# Reshaping a nanobody against a DUF6894 protein

The target is a DUF6894 domain-containing protein from Phyllobacteriaceae.

Target sequence: MPTFSFMYLDCDDVEQEIKGIEFPTPEAARAEALRSAKDLYDEAVEAGQQPSGWAVRVRDKDGKQICEISFDDVKGMAVASPL

Starting nanobody, numbered sequentially along the chain: EVQLVESGGGLVKPGGSLRLSCAASGFTGRFYYLAWFRQAPGKEREFVSAIGRGGRTYYADSVKGRFTISRDNAKNSLYLQMNSLRAEDTAVYYCARIDGFISYEYLGTNAYWGQGTLVTVSS

In silico complex, binder last:
Amino acid sequence: MPTFSFMYLDCDDVEQEIKGIEFPTPEAARAEALRSAKDLYDEAVEAGQQPSGWAVRVRDKDGKQICEISFDDVKGMAVASPL
Amino acid sequence: EVQLVESGGGLVKPGGSLRLSCAASGFTGRFYYLAWFRQAPGKEREFVSAIGRGGRTYYADSVKGRFTISRDNAKNSLYLQMNSLRAEDTAVYYCARIDGFISYEYLGTNAYWGQGTLVTVSS
Repeated sequence: MPTFSFMYLDCDDVEQEIKGIEFPTPEAARAEALRSAKDLYDEAVEAGQQPSGWAVRVRDKDGKQICEISFDDVKGMAVASPL
Repeated sequence: EVQLVESGGGLVKPGGSLRLSCAASGFTGRFYYLAWFRQAPGKEREFVSAIGRGGRTYYADSVKGRFTISRDNAKNSLYLQMNSLRAEDTAVYYCARIDGFISYEYLGTNAYWGQGTLVTVSS
């Protein structure tokens, strides 16, 4: 099963990286990144934070970028809960 | 290094209550969840409840209204208050930290697990 890395960013600084996550397709990895960004955005706003400049970046095992999702871009989206 | 230690499991009668605790250490980063999972004999591990760093809570349908997840940031502790316990709640309960996202279909290197604590609900 293909593996991917997820990088969580604050204003282009990588604050957290998760390597070796298995997804059946790059599309599945992108969908999960979108749900993660939306959920974390909503939680931050509920907690009174301003998630400006936060993003998630996904790369495959070869370092090819699959997507980068800014948390600002998920504002107002309807996305199914990851759980 | 992330370390998770569960406690509070035991034997309880149907309709009873238990409170599980998880002492957590080694937390870094802003993008994670704390969670409870359980595994009954002969079954796959299943999601029970999660709480985000900002306090947002999630529950499996089978436990909604009976279980309450909470955390104490000062003590780095996670709790699960289990009320109205049923025989089908019998399982080993695991505390978990899940980095980045919480999709139980794709848990892997982003999940850190405790050793588990046994809960038995029996007459």

All structures and binding outcomes here are computed predictions, not measurements.

## 1. Gly100→Asn + Ile102→Trp

The mutant Gly100→Asn + Ile102→Trp is predicted to be a severely compromised binder. In the starting design, our first baseline, CDR3's Gly100 hydrogen-bonds through its backbone to target Tyr8 and Ser36, while Ile102 rests against target Pro82 and Leu83. Larger side chains may crowd this close approach, but the mutant cannot be placed reliably enough to tell.

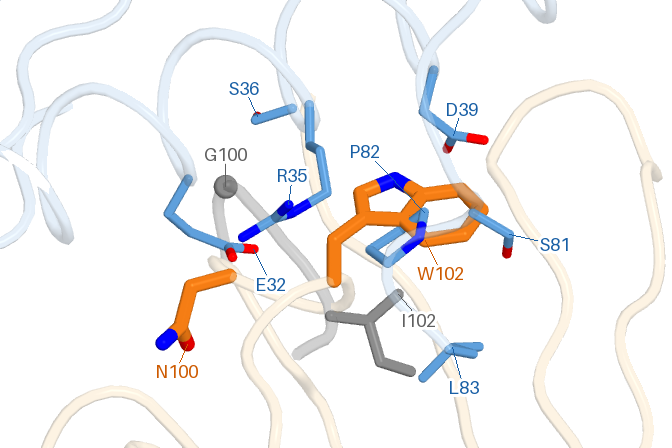
Gly100→Asn + Ile102→Trp is overlaid on the baseline pose, with old side chains gray, new ones orange, and target residues, including Ser36, Pro82 and Leu83, blue. Here and below, any dashes link polar atoms that lie close in one sampled model; a bond that most other predictions lack is treated as absent in the text.

## 2. Arg56→Lys + Asp99→Phe

Arg56→Lys + Asp99→Phe is expected to bind far more loosely than the baseline. In CDR2, Arg56 forms salt bridges with Asp39 and Glu46 on a target helix. Lysine keeps the charge but loses both bridges, suggesting that arginine's reach and forked tip matter. In CDR3, Phe99 adds packing against target Gln16 without rescuing the pair.

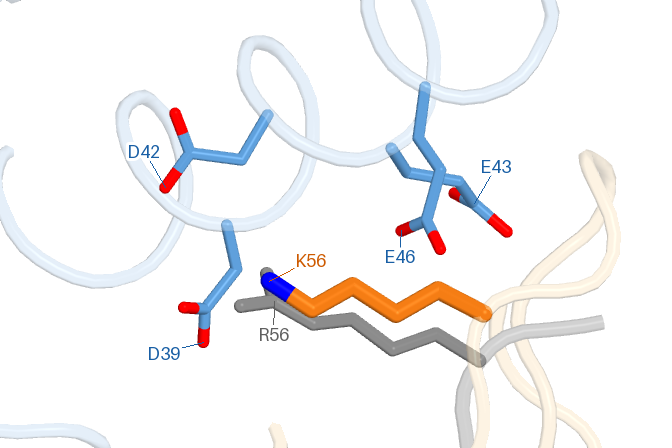
Arg56→Lys is shown beside target Asp39, Glu43 and Glu46.

## 3. Arg56→Gln + Ile102→His

With Arg56→Gln + Ile102→His, predicted affinity falls. Neutral Gln56 cannot form salt bridges and only grazes target Glu43 and Glu46. The binder's His102 gains a hydrogen bond to target Asp39, which seems too little to repay the loss.

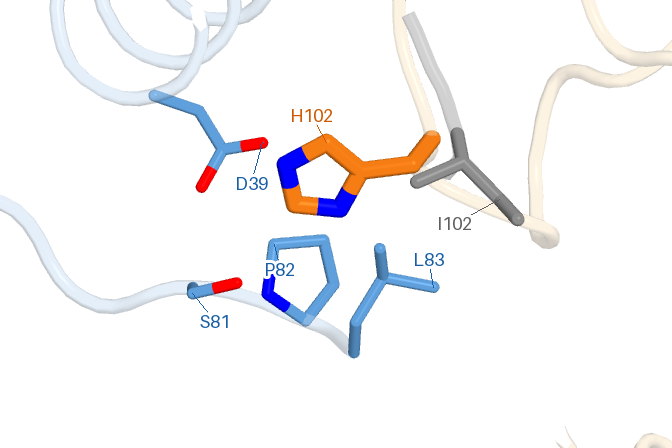
Ile102→His appears with target Asp39, Pro82 and Leu83.

## 4. Tyr33→Asp + Asn110→Gly

The modelled complex bearing Tyr33→Asp + Asn110→Gly is likely much looser than the baseline's. Tyr33 in CDR1 had hydrogen-bonded to target Asp39, and Asn110 in CDR3 had leaned on target Ile18. No dependable arrangement emerges, though repulsion between the new aspartate and the acidic target helix is a plausible cause.

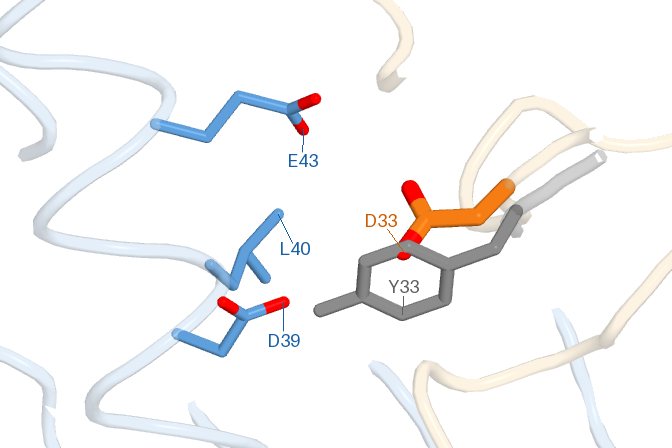
Tyr33→Asp is drawn near target Asp39, Leu40 and Glu43.

## 5. Gly52→His + Gly54→Lys

The binding prediction for Gly52→His + Gly54→Lys is a gain, and this mutant becomes the baseline. In CDR2, Gly52 had scarcely reached target Glu43; histidine packs against it and hydrogen-bonds to target Asp39. Lys54 lies along target Glu43 and Ala47, and the binder's Arg53 gains a salt bridge to that glutamate. The added side chains probably help CDR2 cover the acidic helix.

CDR3 also settles differently. Its Phe101, formerly against target Phe6, Phe23 and Glu32, now sits on target Ser36, Asp39 and Leu40, with new backbone hydrogen bonds.

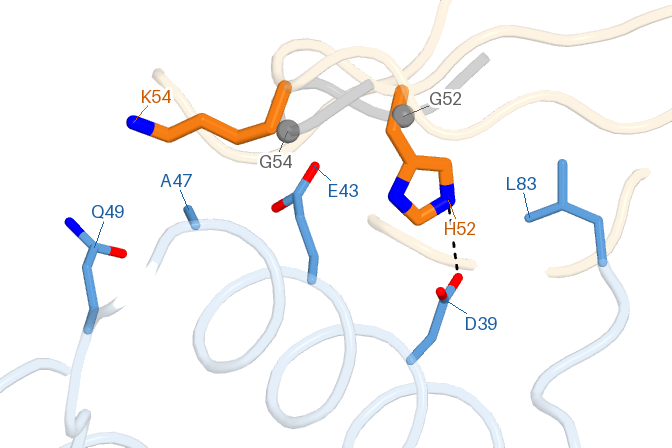
Gly52→His + Gly54→Lys is shown with target Asp39, Glu43 and Ala47.

## 6. His52→Arg + Ser103→Asn

For His52→Arg + Ser103→Asn, computed binding moves downward. Arg52 forms salt bridges with target Asp39 and Glu43, but its neighbour Arg53 loses its own, so the arginines may compete. In CDR3, Asn103 keeps serine's hydrogen bonds and adds packing on target Leu83. These contacts do not clearly explain the decline.

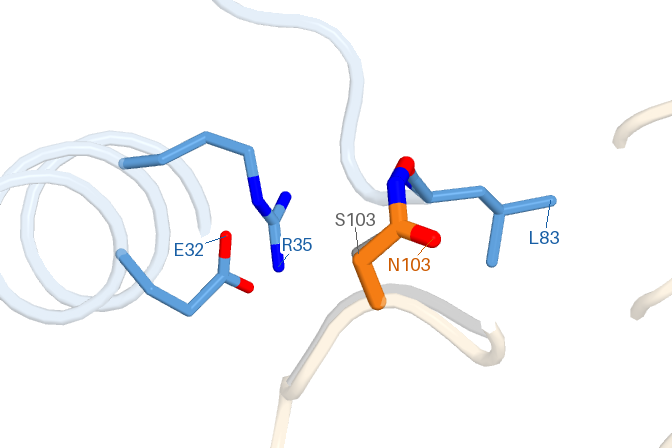
Ser103→Asn appears among target Glu32, Arg35 and Leu83.

## 7. Gly29→Asn + His52→Phe + Arg56→Trp + Tyr106→Thr

The mutant Gly29→Asn + His52→Phe + Arg56→Trp + Tyr106→Thr is modelled as a far poorer binder. Its position on the target is uncertain. Uncharged rings replace two polar partners of target Asp39, and CDR3 loses the ring that covered target Phe23 and Glu32. The binder's Gly29 had little contact, but no replacement can be singled out.

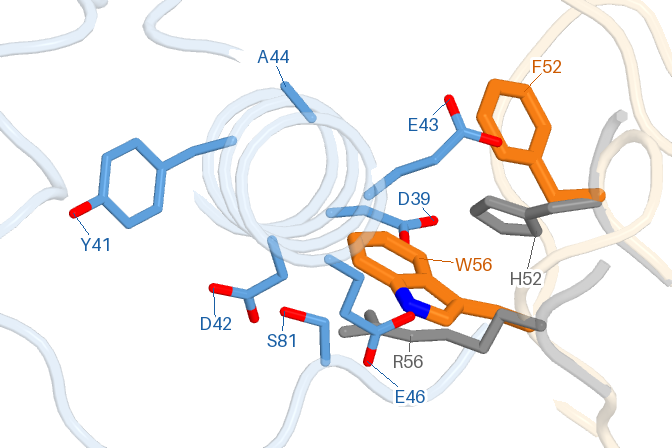
His52→Phe + Arg56→Trp is overlaid on the baseline pose near target Asp39, Glu43 and Glu46.

## 8. Tyr58→Phe + Tyr104→His

Tyr58→Phe + Tyr104→His is predicted to hold much more loosely than the baseline. Both tyrosines had touched target Leu83, and Tyr58 in CDR2 had hydrogen-bonded to target Asp39. Phenylalanine lacks the hydroxyl for that bond. This may matter, but without a trustworthy pose or separate mutants, the CDR3 histidine remains equally suspect.

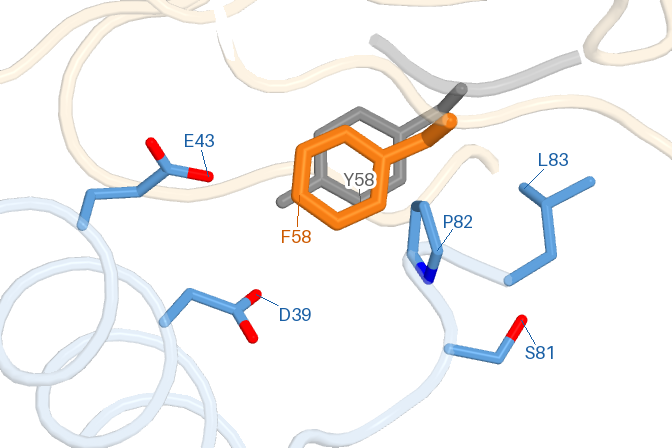
Tyr58→Phe is drawn with target Asp39, Pro82 and Leu83.

## 9. Arg30→Ser + Arg56→Lys + Tyr58→Lys + Phe101→Met

With Arg30→Ser + Arg56→Lys + Tyr58→Lys + Phe101→Met, computed affinity drops sharply. Ser30 gives up CDR1's salt bridges to target Asp10 and Glu15, and neither lysine preserves its predecessor's bond to target Asp39. Met101 packs only on target Leu40, covering less helix than the ring did. Losses across all three loops probably add up.

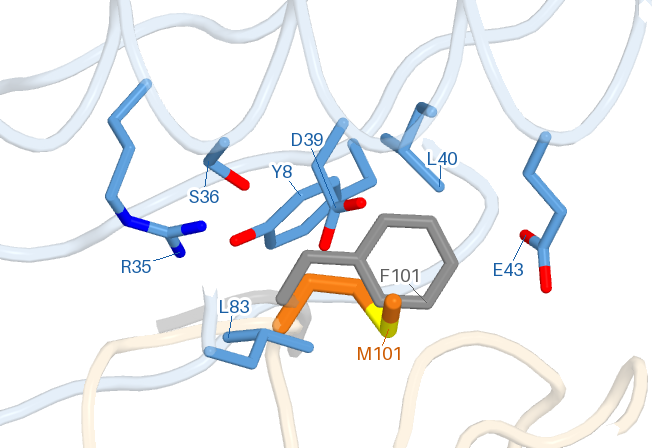
Phe101→Met is shown beside target Ser36, Asp39 and Leu40.

## 10. Phe31→Arg + Tyr58→Arg + Asp99→Asn + Phe101→Leu

The complex carrying Phe31→Arg + Tyr58→Arg + Asp99→Asn + Phe101→Leu is expected to be far looser than the baseline's. Three aromatic rings disappear, including CDR1's Phe31, which had nestled among target Tyr8, Glu15, Gln16 and Leu40. No convincing pose results. Extra positive charge apparently cannot substitute for fitted rings, even on an acidic target.

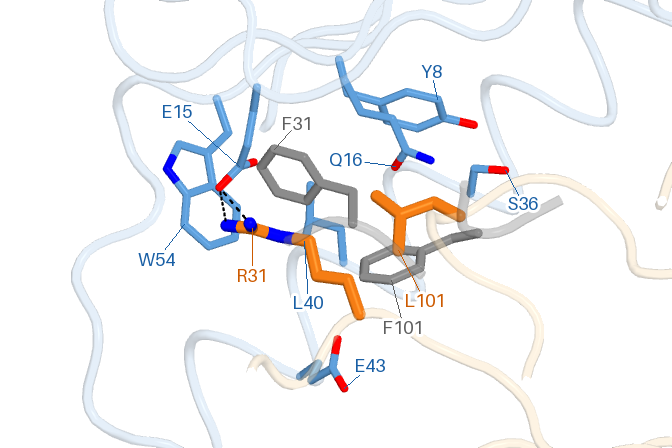
Phe31→Arg + Phe101→Leu appears with target Tyr8, Gln16 and Leu40.

## 11. Tyr106→Gln + Asn110→Arg

The prediction for Tyr106→Gln + Asn110→Arg is a large loss of binding. In CDR3, Tyr106 had lain against target Phe23 and Glu32, and Asn110 against the target's strand residues Ile18 and Ile21. Removing a ring and adding a long, charged side chain may suit this largely nonpolar patch poorly, although the new contacts are unresolved.

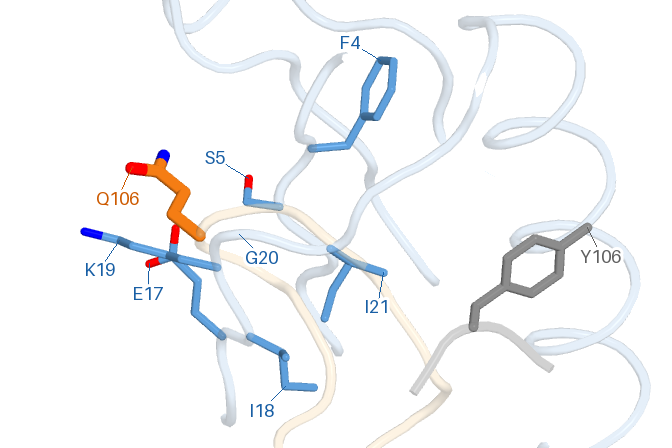
Tyr106→Gln is overlaid on the baseline pose, with target Ile18, Lys19 and Ile21 drawn.

## 12. Arg30→Trp + Tyr58→Thr + Asp99→Asn + Ile102→Arg

Arg30→Trp + Tyr58→Thr + Asp99→Asn + Ile102→Arg sends predicted binding steeply downward. The binder gives up the arginine paired with target Asp10 and Glu15 and a tyrosine bonded to target Asp39. It also puts a charge where Ile102 met target Phe6 and Glu32. With no reliable placement, the cause stays open.

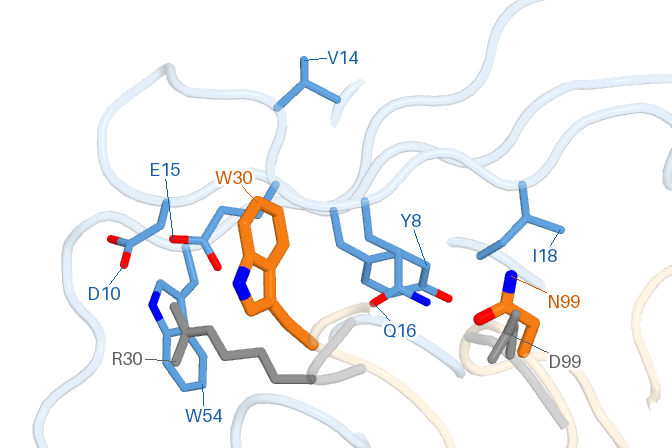
Arg30→Trp + Asp99→Asn is overlaid on the baseline pose near target Asp10, Glu15 and Ile18.

## 13. Arg30→Lys + His52→Ala + Arg53→Tyr + Tyr104→Phe

The mutant Arg30→Lys + His52→Ala + Arg53→Tyr + Tyr104→Phe is predicted to be an improved binder, and all four replacements enter the baseline. Tyr53 trades a salt bridge for packing on target Leu40 and Glu43 and a hydrogen bond to target Gln49. Phe104 stays against target Leu83 and adds both packing and a backbone-to-backbone hydrogen bond with target Pro82.

Lys30 keeps the bridge to target Glu15 but not Asp10. Ala52 surrenders its hydrogen bond to target Asp39, while the binder's Tyr33 gains one. Better-seated rings plausibly outweigh the lost polar contacts, though the credit belongs to the set.

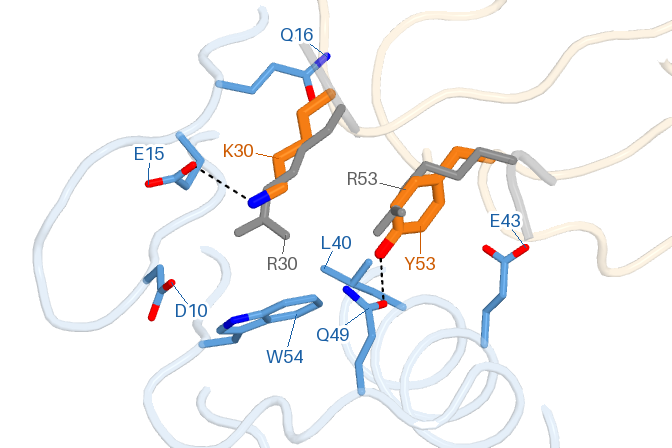
Arg30→Lys + Arg53→Tyr is shown with target Glu15, Leu40, Glu43 and Gln49.

## 14. Tyr53→Arg + Lys54→Arg

Tyr53→Arg + Lys54→Arg is computed to bind less tightly than the new baseline. Arg53 recovers its salt bridge to target Glu43 but loses the ring's packing, while Arg54 keeps roughly lysine's partners. The binder's Arg56 also loses its bridge to target Asp39, so clustered arginines may interfere with one another.

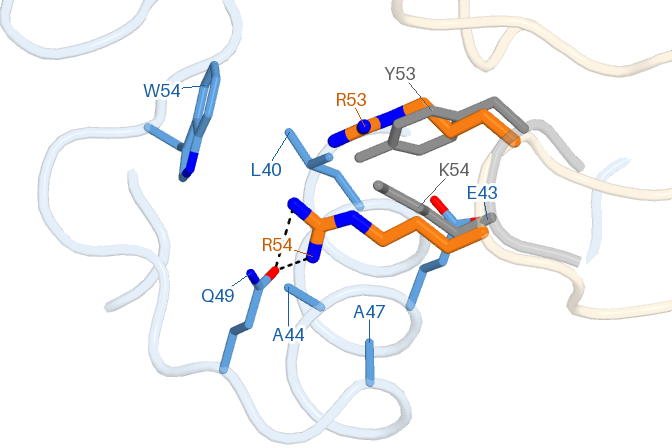
Tyr53→Arg + Lys54→Arg appears beside target Leu40, Glu43, Ala47 and Gln49.

## 15. Phe101→Trp + Phe104→Tyr

With Phe101→Trp + Phe104→Tyr, expected affinity falls a long way. Trp101 extends its packing to target Tyr8 and Glu43, but the binder's Tyr53 loses its hold on target Leu40, Glu43 and Gln49, perhaps displaced by the larger ring. Tyr104 also lacks phenylalanine's contacts with target Pro82. One residue can gain contacts while the interface as a whole suffers.

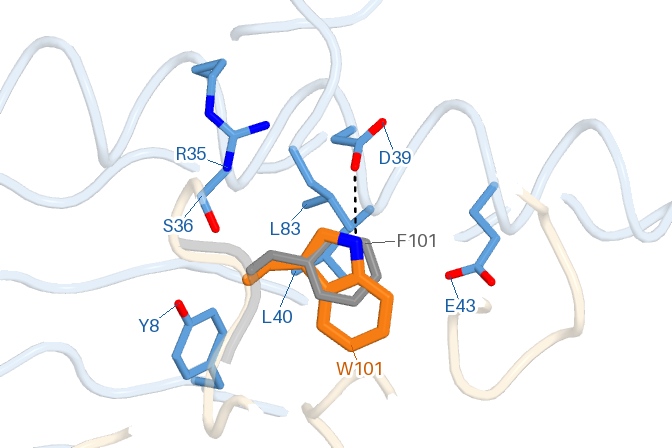
Phe101→Trp is drawn among target Tyr8, Asp39, Leu40 and Glu43.

## 16. Phe101→His + Thr109→Glu

The predicted complex with Phe101→His + Thr109→Glu is likely looser than the baseline's. His101 keeps the backbone hydrogen bonds and adds a bond to target Asp39, but packs only on target Leu40. Glu109 loses threonine's hydrogen bond to the backbone of target Lys19 and finds no lasting partner. Lost packing by the binder's Tyr53 may contribute too.

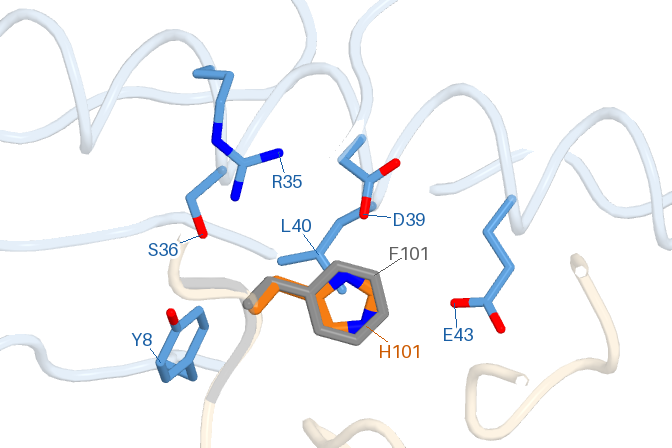
Phe101→His is shown near target Ser36, Asp39 and Leu40.

## 17. Lys30→Arg + Ala52→Arg

The computed verdict on Lys30→Arg + Ala52→Arg is a large loss. Arg30 makes the same contacts as lysine. Arg52 forms salt bridges with target Asp39 and Glu43 and packs on target Leu40 and Glu43, where the binder's Tyr53 now loses its packing. As in mutant 6, arginine here seems to gain at its neighbour's expense.

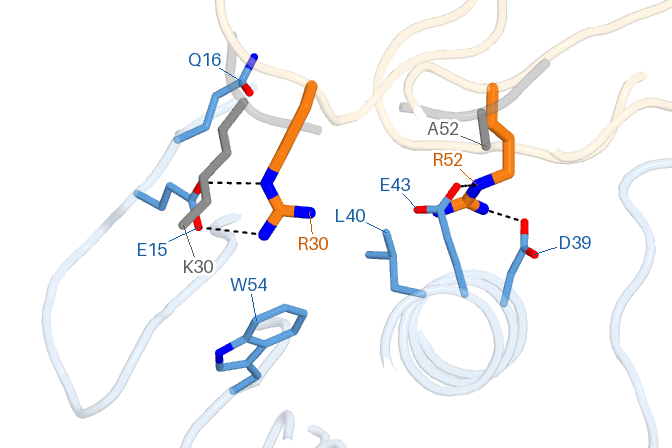
Lys30→Arg + Ala52→Arg appears with target Glu15, Asp39, Leu40 and Glu43.

## 18. Gly55→Glu + Arg56→Pro

For Gly55→Glu + Arg56→Pro, modelled binding heads downward. Both CDR2 positions lose their backbone hydrogen bonds to target Glu43, and the salt bridges to target Asp39 and Glu46 vanish. Proline has neither a charge nor a backbone NH, and glutamate brings like charge toward the acidic helix, so either could hurt.

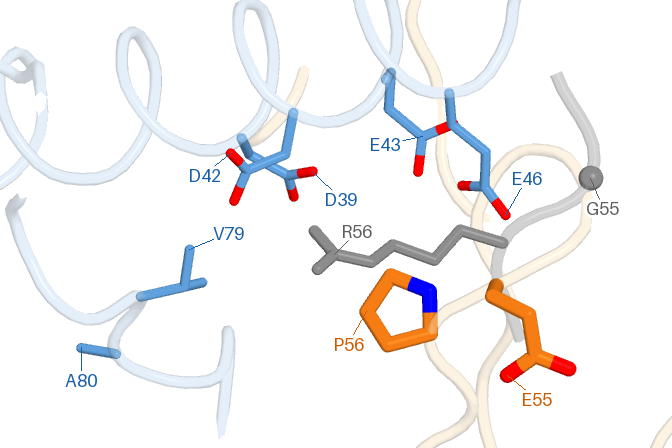
Gly55→Glu + Arg56→Pro is drawn beside target Asp39, Glu43 and Glu46.

## 19. Asp99→Leu + Phe101→Lys

The mutant Asp99→Leu + Phe101→Lys is predicted to be a much weaker binder. Leu99 settles on target Ile18, and Lys101 adds salt bridges to target Asp39 and Glu43. Both look favorable locally, so the cost may lie elsewhere: the binder's Tyr53 again loses its packing, and its Lys30 loses a backbone hydrogen bond to target Gln16.

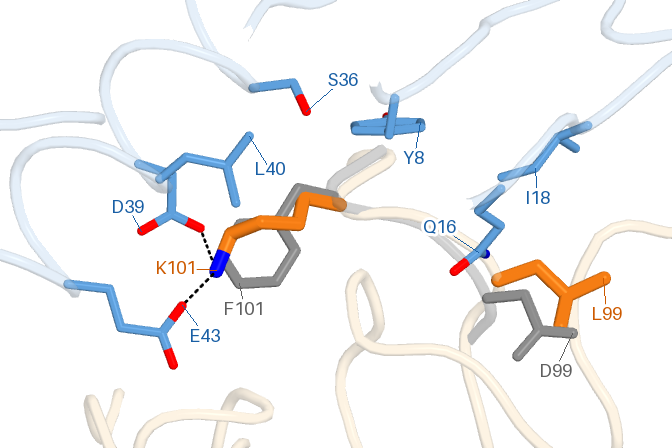
Asp99→Leu + Phe101→Lys is shown with target Ile18, Asp39 and Glu43.

## What this target wants from a binder

The best design is mutant 13, with a confidently modelled interface and far better predicted binding than the start. It carries Arg30→Lys + Gly52→Ala + Arg53→Tyr + Gly54→Lys + Tyr104→Phe.

Final sequence: EVQLVESGGGLVKPGGSLRLSCAASGFTGKFYYLAWFRQAPGKEREFVSAIAYKGRTYYADSVKGRFTISRDNAKNSLYLQMNSLRAEDTAVYYCARIDGFISFEYLGTNAYWGQGTLVTVSS

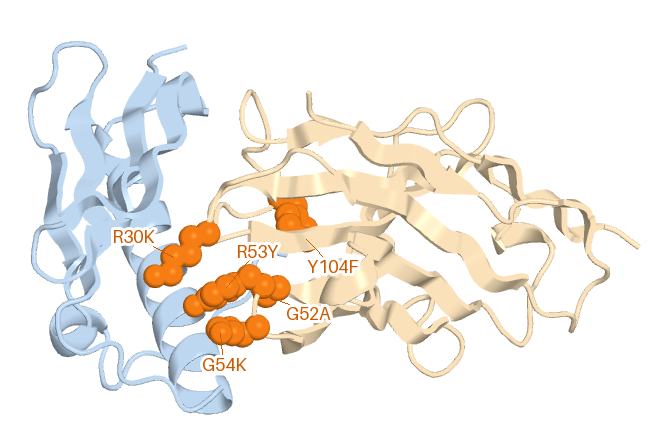
The whole final complex shows the target in pale blue and the binder in pale orange, with side chains that differ from the start as orange spheres.

Every mutant combines replacements, so preferences at single positions are inferences. Along the target's acidic helix, the predictions favor a binder with Arg56 bridging target Asp39 and Glu46, Tyr33 and Tyr58 hydrogen-bonding to that aspartate, and Lys54 and Gly55 meeting target Glu43. They favor the binder's Tyr53 and Phe101 sharing target Leu40, with a small residue at 52 leaving room.

Around that core, they favor a positive side chain at binder position 30 for target Glu15, Phe31 against target Tyr8 and Trp54, Phe104 against target Pro82 and Leu83, and Tyr106 against target Phe23.

They disfavor acids at binder positions 33 and 55, arginine at 52, and every tested substitute for Arg56, Tyr58 or Phe101. Above all, they argue against adding a salt bridge at the cost of a neighbouring ring's packing.